# Tuning a minibinder for a Stella phosphatase-like protein

The starting design is a helical minibinder of 88 residues, modelled against a dual specificity protein phosphatase-like protein from Stella. The target chain shown may be only one domain of that protein.

Target: MALAPYTITALALPERPGIIGLAPVPGRVDLDADIAIIRSWGAATVVTLQPQDELDWLGIGHLGRAVVAAGLEWHHLPILDLRAPDALFEQSWEAVATAVLARLDRGERVMVHCRGGFGRTGTVAARLLVLRGLAPAAAIALVRHTRPGSIETDDQERYILALGN

Starting design: MVTEEEFEEFVQTPEFQEVAETGDSKLIFKAIRDFVFKDALKRLGIPPDPNLSVDDLYLSNPAFKNNPELLLESDDLARYFFEKYLNQ

Here is the predicted structure of the unmutated complex.
């Protein structure tokens, strides 16, 4: 079976100008072609959630360099597959979230991806929505409505729900 | 890979119907993904383990790291079947 075409799902922030793109990892077939799709979709910024070793065994360990070479801003926030963000993620989160939210506040498009674009991607997207005023349950519901199957594990869901305490 | 006919049989099982009755799309997607991934693990020769979930076997076993095309195709197929199920 051939892989599906590279497609970016648009998640609009309620009552705000920015758009979060939710997508699978670029480069499953052709990284340069997928980066061209990201650019033509209008993203100025790409956030990669796969650890470097995951990118390496997929054969796209150079993904960050390719994104930068295409003139896009790149952030790397590794999250282990099927897991919620951990303490290492939290150490980098404030700086990256500040940069990403500033872009979104200006009406820019920010693309977030993991391997499939569901679990880790949906979790980070939901957290960005919470930072822009949604209650955690509403953020989860919006992400899942926009890209069905997002936020794949109980740990990921609990991570977002805990933000409301 | 899981066929259309095999998927249609799966959604008629009592096990899947119990999950579907929850109305929880996260659980429904997980059930479909587990069905697809179980087939992929079987094709890699990984035996079922009643003490481990499909996710645990995936995380603990390097077999998918050695077979990235199968993993990526399984991801796409699970999404395809989930969207098909939601749109029926």
């Amino acid at each position: 079976m051939a892989l599906a075409p590279y497609t970016i799902t648009a998640l609009a922030l309620p009552e705000r100008p920015g758009i979060i793109g939710l997508a699978p990892v670029p480069g499953r077939v052709d990284l340069d072609a997928d980066i061209a799709i990201i650019r033509s979709w209008g993203a100025a910024t790409v956030v990669t959630l796969q650890p470097q070793d995951e990118l390496d065994w997929l054969g796209i360990g150079h993904l960050g360099r390719a994104v930068v070479a295409a003139g896009l801003e790149w952030h790397h926030l590794p999250i282990l597959d099927l897991r919620a963000p951990d303490a290492l993620f939290e150490q980098s989160w404030e700086a990256v979230a500040t940069a990403v939210l500033a872009r979104l506040d200006r009406g820019e498009r920010v693309m977030v991806h993991c391997r499939g674009g569901f679990g880790r991607t949906g979790t980070v997207a939901a957290r960005l929505l919470v930072l822009r005023g949604l209650a955690p349950a509403a953020a989860i519901a919006l992400v899942r409505h926009t890209r069905p199957g997002s936020i794949e594990t109980d740990d990921q869901e609990r991570y977002i729900l805990a933000l409301g305490n | 890979m899981v066929t259309e006919e095999e998927f249609e049989e799966f959604v008629q099982t009592p096990e899947f119907q119990e999950v579907a009755e929850t109305g929880d799309s996260k659980l429904i997607f997980k059930a479909i993904r587990d069905f697809v991934f179980k087939d992929a693990l079987k094709r890699l020769g990984i035996p079922p383990d009643p003490n481990l979930s499909v996710d645990d076997l995936y995380l603990s076993n390097p077999a998918f790291k050695n077979n990235p095309e199968l993993l990526l195709e399984s991801d796409d197929l699970a999404r395809y079947f989930f969207e098909k199920y939601l749109n029926q």

The binder sits on a surface made mostly of loops. Its helix 3 faces an acidic stretch, where Lys26 and Arg33 form salt bridges with the target's Asp154 and Glu152, respectively. In helix 4, Tyr58 hydrogen-bonds to the target's Asp81 and Arg115, while Asp55 and Leu59 rest against the target's Leu82. Lys65 in helix 5 touches the target's Trp57. The long helix 6 runs from that tryptophan past the target's Arg115, Arg28 and N-terminus to its Phe118 and Pro148.

Every verdict on binding below comes from scoring predicted structures, so both structures and outcomes are computed rather than measured. Each candidate makes one swap in the current lead, the best design so far, and is compared with it.

## Helices 6 and 3 against the target's loops

The first candidate carries Leu72Met, and predicted binding is essentially unchanged. The binder's Leu72, in helix 6, lies against the target's Arg28, Leu58 and Arg115, and methionine reaches the same residues. Both side chains are nonpolar and similar in size, so either can probably nestle against a leucine and the hydrocarbon stems of arginines. Some polar contacts shift elsewhere, with no net benefit. The starting design remains the current lead.

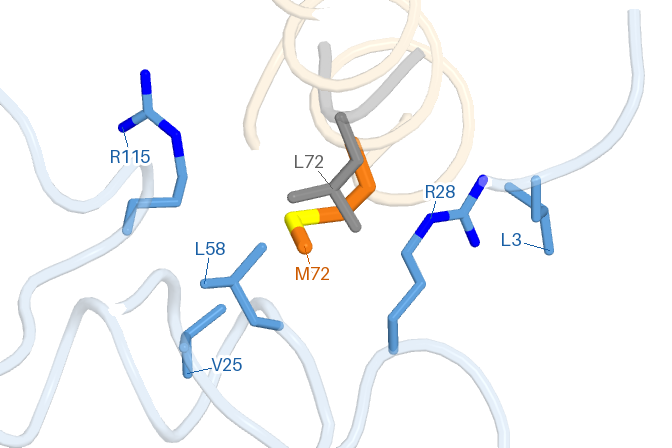
Leu72Met beside the target's Arg28, Leu58 and Arg115, with the old side chain in gray, the new one in orange and target residues in blue. Dashes in these pictures mark polar contacts in a single prediction; the text counts only contacts that most of the models share.

With Arg79Gln, further along helix 6, the binder is predicted to bind more tightly. Arginine and glutamine both lie against the target's Phe118, so the local packing says little about why. One possibility is that neutral glutamine keeps this contact without bringing a positive charge toward the target's nearby Arg147. Elsewhere, the binder's Phe29 meets Phe118, and its Lys26 gains a salt bridge to the target's Glu157 while also nearing the like-charged Arg144. The binder's Asp76 loses a hydrogen bond to the target's backbone. This candidate becomes the current lead.

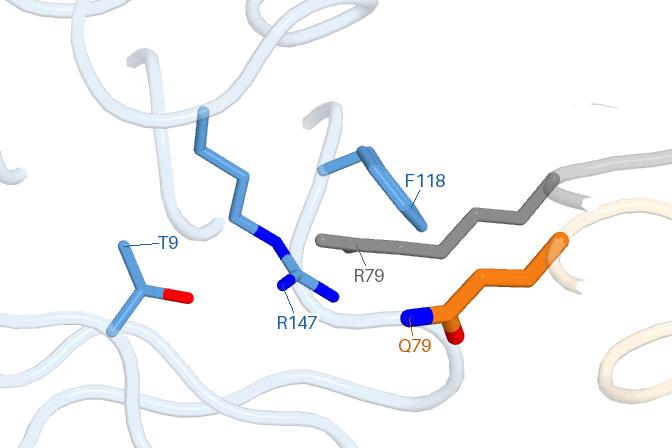
Arg79Gln with the target's Phe118 and Arg147.

Ser25Tyr, in helix 3, scores about level with the current lead. In that design, the binder's Ser25 hydrogen-bonds to the backbone of the target's Gly149. Tyrosine gives up the bond and leans on the target's neighbouring Pro148 instead. Aromatic rings often sit well against proline, so this may be an even trade of a polar contact for a nonpolar one. Serine stays.

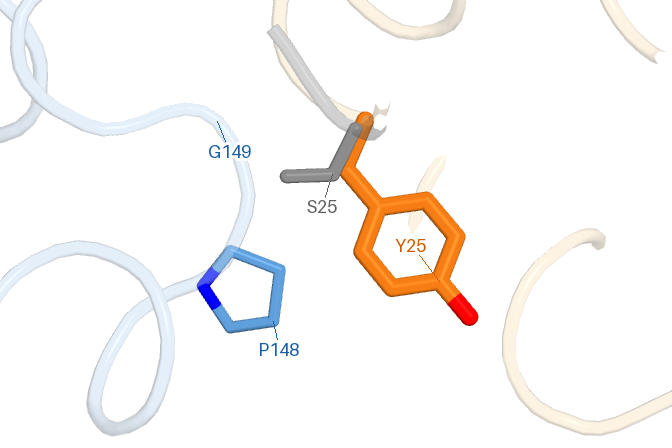
Ser25Tyr next to the target's Pro148 and Gly149.

## The target's Trp57 and Glu152 patches

Pro68Glu, near the beginning of helix 6, leaves predicted binding sharply reduced. Both the old and new side chains touch the target's Trp57 and Leu58, and the binder's Asp76 even recovers its hydrogen bond, so the contacts alone do not explain the drop. Glutamate may be a poor match because it puts a charge against nonpolar side chains. Proline's rigid ring may also help shape the start of the helix. The swap is dropped.

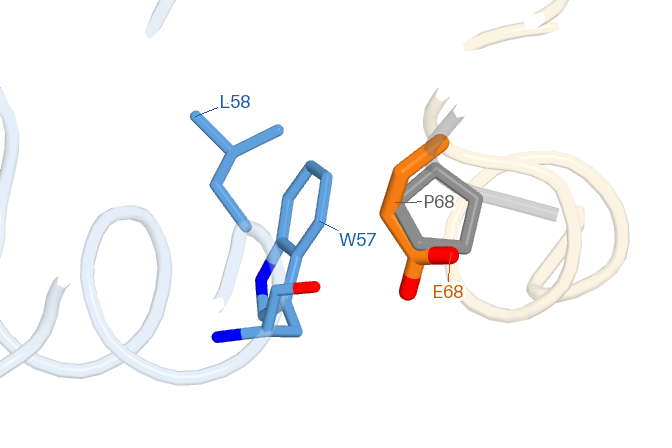
Pro68Glu against the target's Trp57 and Leu58.

The next candidate, Arg33His in helix 3, scores far below the current lead. The binder's Arg33 pairs with Glu152 in the starting model, but in the current lead its only notable feature is its closeness to the target's like-charged Arg115. Histidine makes no consistent contact with the target, and the binder's Phe29 now touches Glu152. These changes do not account for so large a loss. Arginine's length or charge may matter in a way the contacts miss, and it is retained.

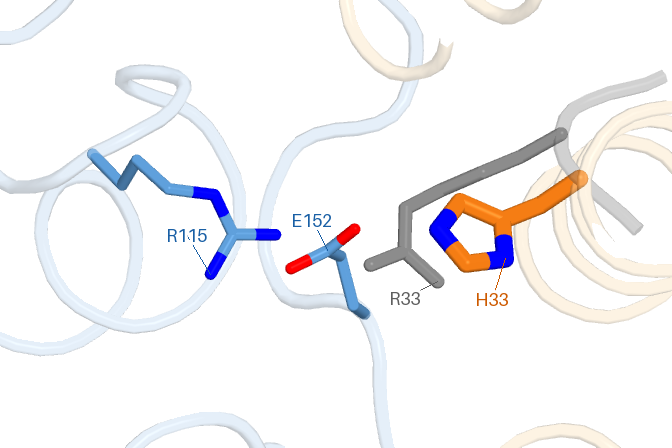
Arg33His with the target's Arg115 and Glu152.

One helical turn away, Phe29Lys improves predicted binding. The binder's Phe29 rests on the target's Phe118 and Gly149. Lysine leaves Phe118 but stays against Gly149, hydrogen-bonds to its backbone and forms a salt bridge with the target's Glu152. A flexible chain ending in a positive charge seems better suited than a nonpolar ring to a spot offering a backbone oxygen and an acid.

The binder's Lys26 also settles against the target's Thr153, Asp154 and Glu157 and moves clear of Arg144, while the binder's Pro68 and Leu86 give up some packing. The current lead now carries both Arg79Gln and Phe29Lys.

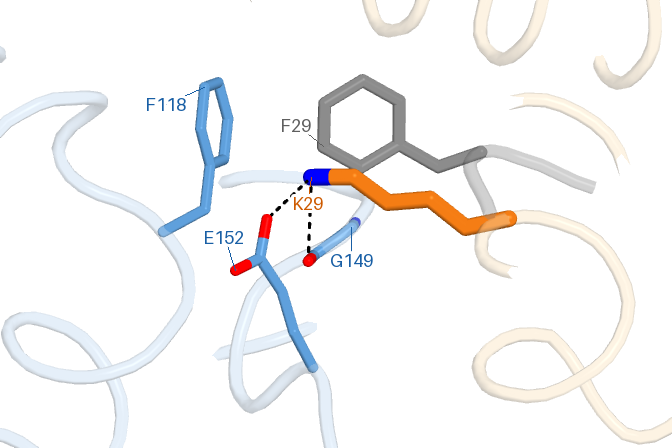
Phe29Lys among the target's Phe118, Gly149 and Glu152.

## Along the binder's helix 6

The Asp76Ile candidate is predicted to bind much more weakly. In the current lead, the binder's Asp76 touches the target's Leu3, hydrogen-bonds to the backbone of Ala4 and forms a salt bridge with Arg28. Isoleucine can make neither polar interaction and only grazes Met1, Leu3 and Arg28. The binder's Glu73 also comes away from Leu3. The likely lesson is that this site needs the carboxylate, despite its nonpolar neighbours. Aspartate is kept.

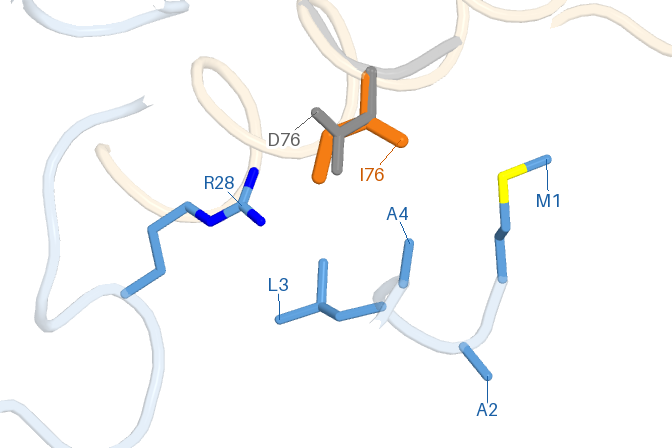
Asp76Ile near the target's Met1, Leu3, Ala4 and Arg28.

Leu70Tyr makes no appreciable difference to predicted binding. Neither side chain has a lasting contact with the target, so the larger ring has nothing there to engage. The binder's Asp76 slips off the target's Leu3 at no evident cost. Belonging to an interface helix does not make a residue part of the interface, and the current lead keeps its leucine.

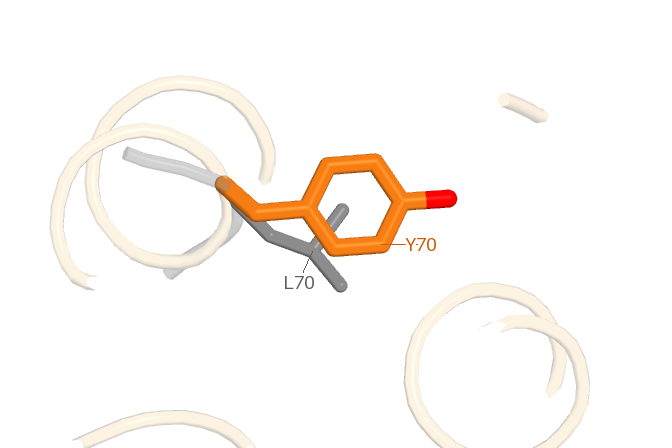
Leu70Tyr, with no target residue close enough to be drawn.

Glu83Lys scores far below the current lead, and the prediction cannot place this candidate on the target with confidence. The binder's Glu83 only brushes the target's Pro148, so little direct contact is at stake. Reversing the charge might disturb the binder itself or its approach to a loop bearing the target's Arg147, but without a reliable model of the complex this is speculation. The swap is set aside.

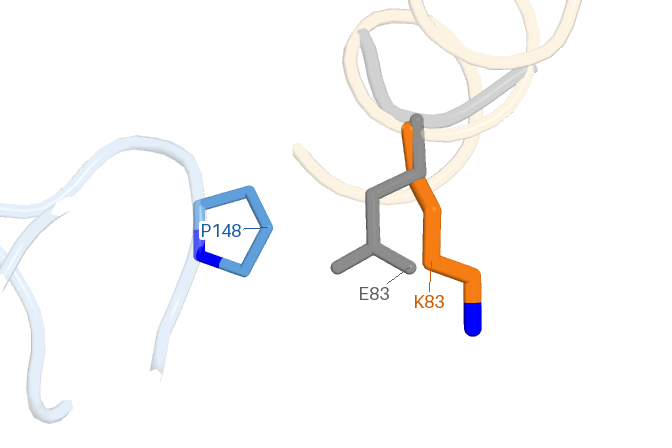
Glu83Lys near the target's Pro148, with the variant laid onto the earlier design's pose.

Gln79Arg restores the starting residue, and predicted binding falls steeply. In the current lead, the binder's Gln79 lies on the target's Phe118 and also hydrogen-bonds to the backbone of Pro148. Arginine keeps the Phe118 contact, loses the hydrogen bond and brings its charge close to the target's Arg147. The binder's Glu73 and Asp76 also lose contacts with the target's N-terminus.

Glutamine thus outscores arginine whether the binder has Phe29 or Lys29, which supports the idea that charge repulsion works against arginine here. Gln79 remains.

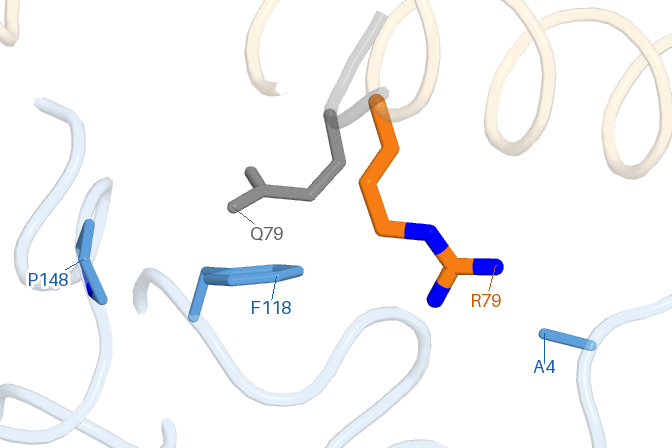
Gln79Arg with the target's Ala4, Phe118 and Pro148.

## The target's acidic stretch, Arg115 and N-terminus

Lys26Asp, in helix 3, greatly reduces predicted binding. The binder's Lys26 extends across the target's Glu152, Thr153, Asp154 and Glu157, forming a salt bridge with Asp154. The shorter aspartate loses that packing and pairs with the target's Arg144 instead, which puts it near the like-charged Glu157. A new salt bridge apparently cannot make up for placing an acid on a mostly acidic patch. Lysine stays.

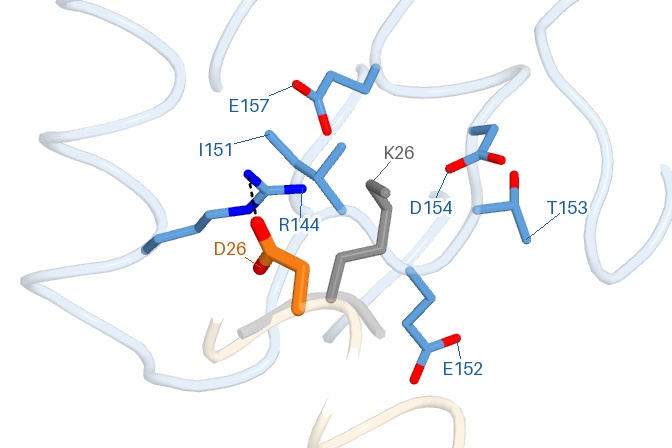
Lys26Asp with the target's Arg144, Glu152, Thr153, Asp154 and Glu157.

Asp76Met, in helix 6, is predicted to bind far more weakly than the current lead. Methionine fits against the target's Leu3, Ala4 and Arg28, making fuller contact than isoleucine does. Yet it too lacks aspartate's backbone hydrogen bond and salt bridge, and the binder's Glu73 again leaves Leu3. Since both nonpolar replacements fare poorly, the missing polar interactions are a likelier cause than shape alone. The current lead holds on to Asp76.

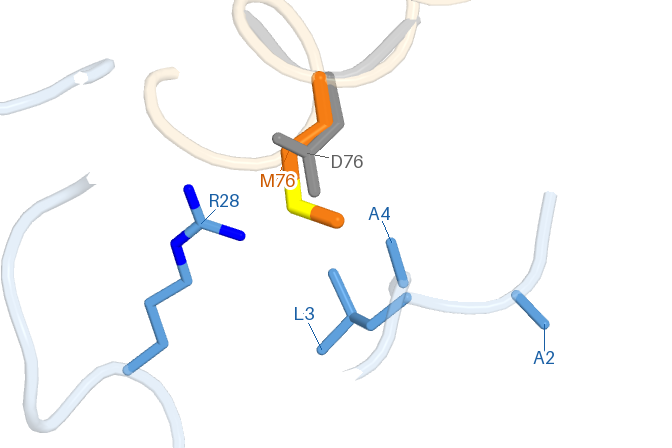
Asp76Met beside the target's Leu3, Ala4 and Arg28.

The Lys29Tyr candidate scores below the current lead. Tyrosine, in helix 3, still touches the target's Gly149 and Glu152, but it trades the salt bridge to Glu152 for a hydrogen bond and loses the bond to the Gly149 backbone. The binder's Lys26 also lifts off the target's Glu152, Thr153 and Asp154, though the binder's Leu86 returns to Pro148. Lysine outscores both aromatic residues at this position, suggesting that its charge is worth more than a ring. It is kept.

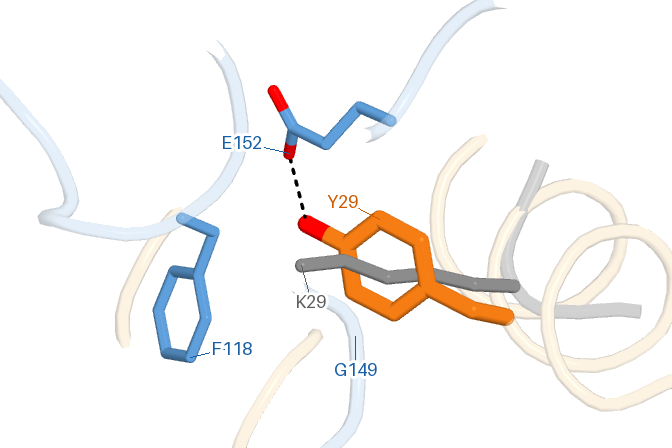
Lys29Tyr with the target's Phe118, Gly149 and Glu152.

With Leu71Tyr, in helix 6, predicted binding is reduced. Like leucine, tyrosine lies against the target's Trp57 and Arg115, and it adds a hydrogen bond to Arg115. The binder's Glu69 also gains a salt bridge with the target's Arg28. However, the binder's Tyr58 loses its hydrogen bonds to the target's Asp81 and Arg115, along with its packing against Leu82. The bulkier side chain seems to win its contact at the expense of an existing network, so the swap is not adopted.

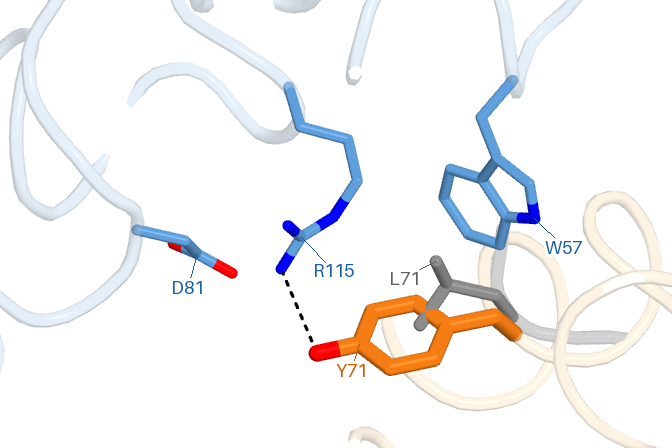
Leu71Tyr near the target's Trp57, Asp81 and Arg115.

For Leu77Tyr, also in helix 6, predicted binding is about the same. Both side chains rest against the target's Met1, and tyrosine adds a hydrogen bond to its backbone. Chain ends are often mobile and exposed to water, which may be why the extra bond counts for little. The current lead is unchanged.

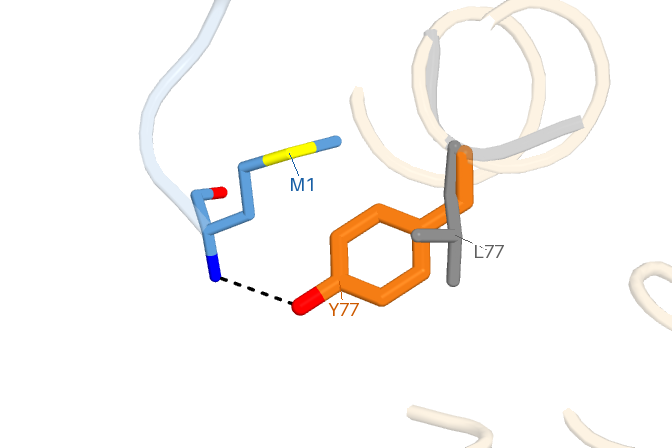
Leu77Tyr beside the target's Met1.

## The whole interface

The best design overall carries Phe29Lys and Arg79Gln. It scores far above the starting design, and its interface is predicted with confidence.

Final design: MVTEEEFEEFVQTPEFQEVAETGDSKLIKKAIRDFVFKDALKRLGIPPDPNLSVDDLYLSNPAFKNNPELLLESDDLAQYFFEKYLNQ

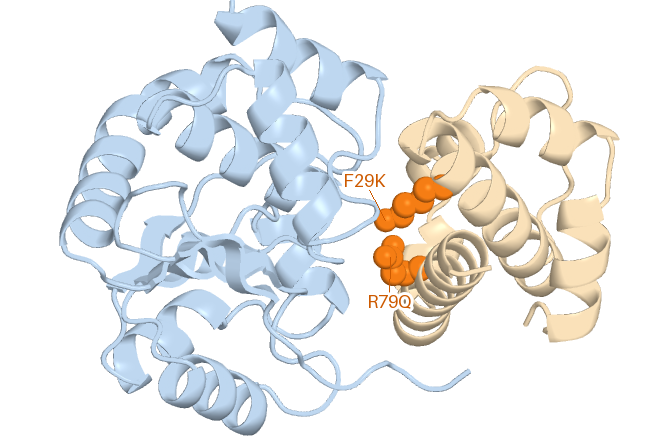
The final complex, with the target in pale blue, the binder in pale orange and the side chains that differ from the start as orange spheres.

The predictions favor a binder whose charges match each patch of this target. Binder positions 26 and 29 suit lysines, which pair with the target's Asp154 and Glu152. Position 76 suits an aspartate that engages the target's Arg28 and Ala4 backbone. Position 79 suits neutral glutamine, which lies on the target's Phe118 and bonds to the Pro148 backbone.

Around the target's Trp57 and Arg115, the models favor the binder's Pro68 and Leu71, with Tyr58 left free to bond to the target's Asp81 and Arg115. The binder's Arg33 and Glu83 are also worth keeping, although their contacts do not show why. Binder positions 25, 70, 72 and 77 tolerate the swaps tried without a predicted gain.

On the binder, the predictions argue against an acid at 26 or 68, an aromatic ring at 29, tyrosine at 71, a nonpolar side chain at 76, and a positive charge at 79 or 83.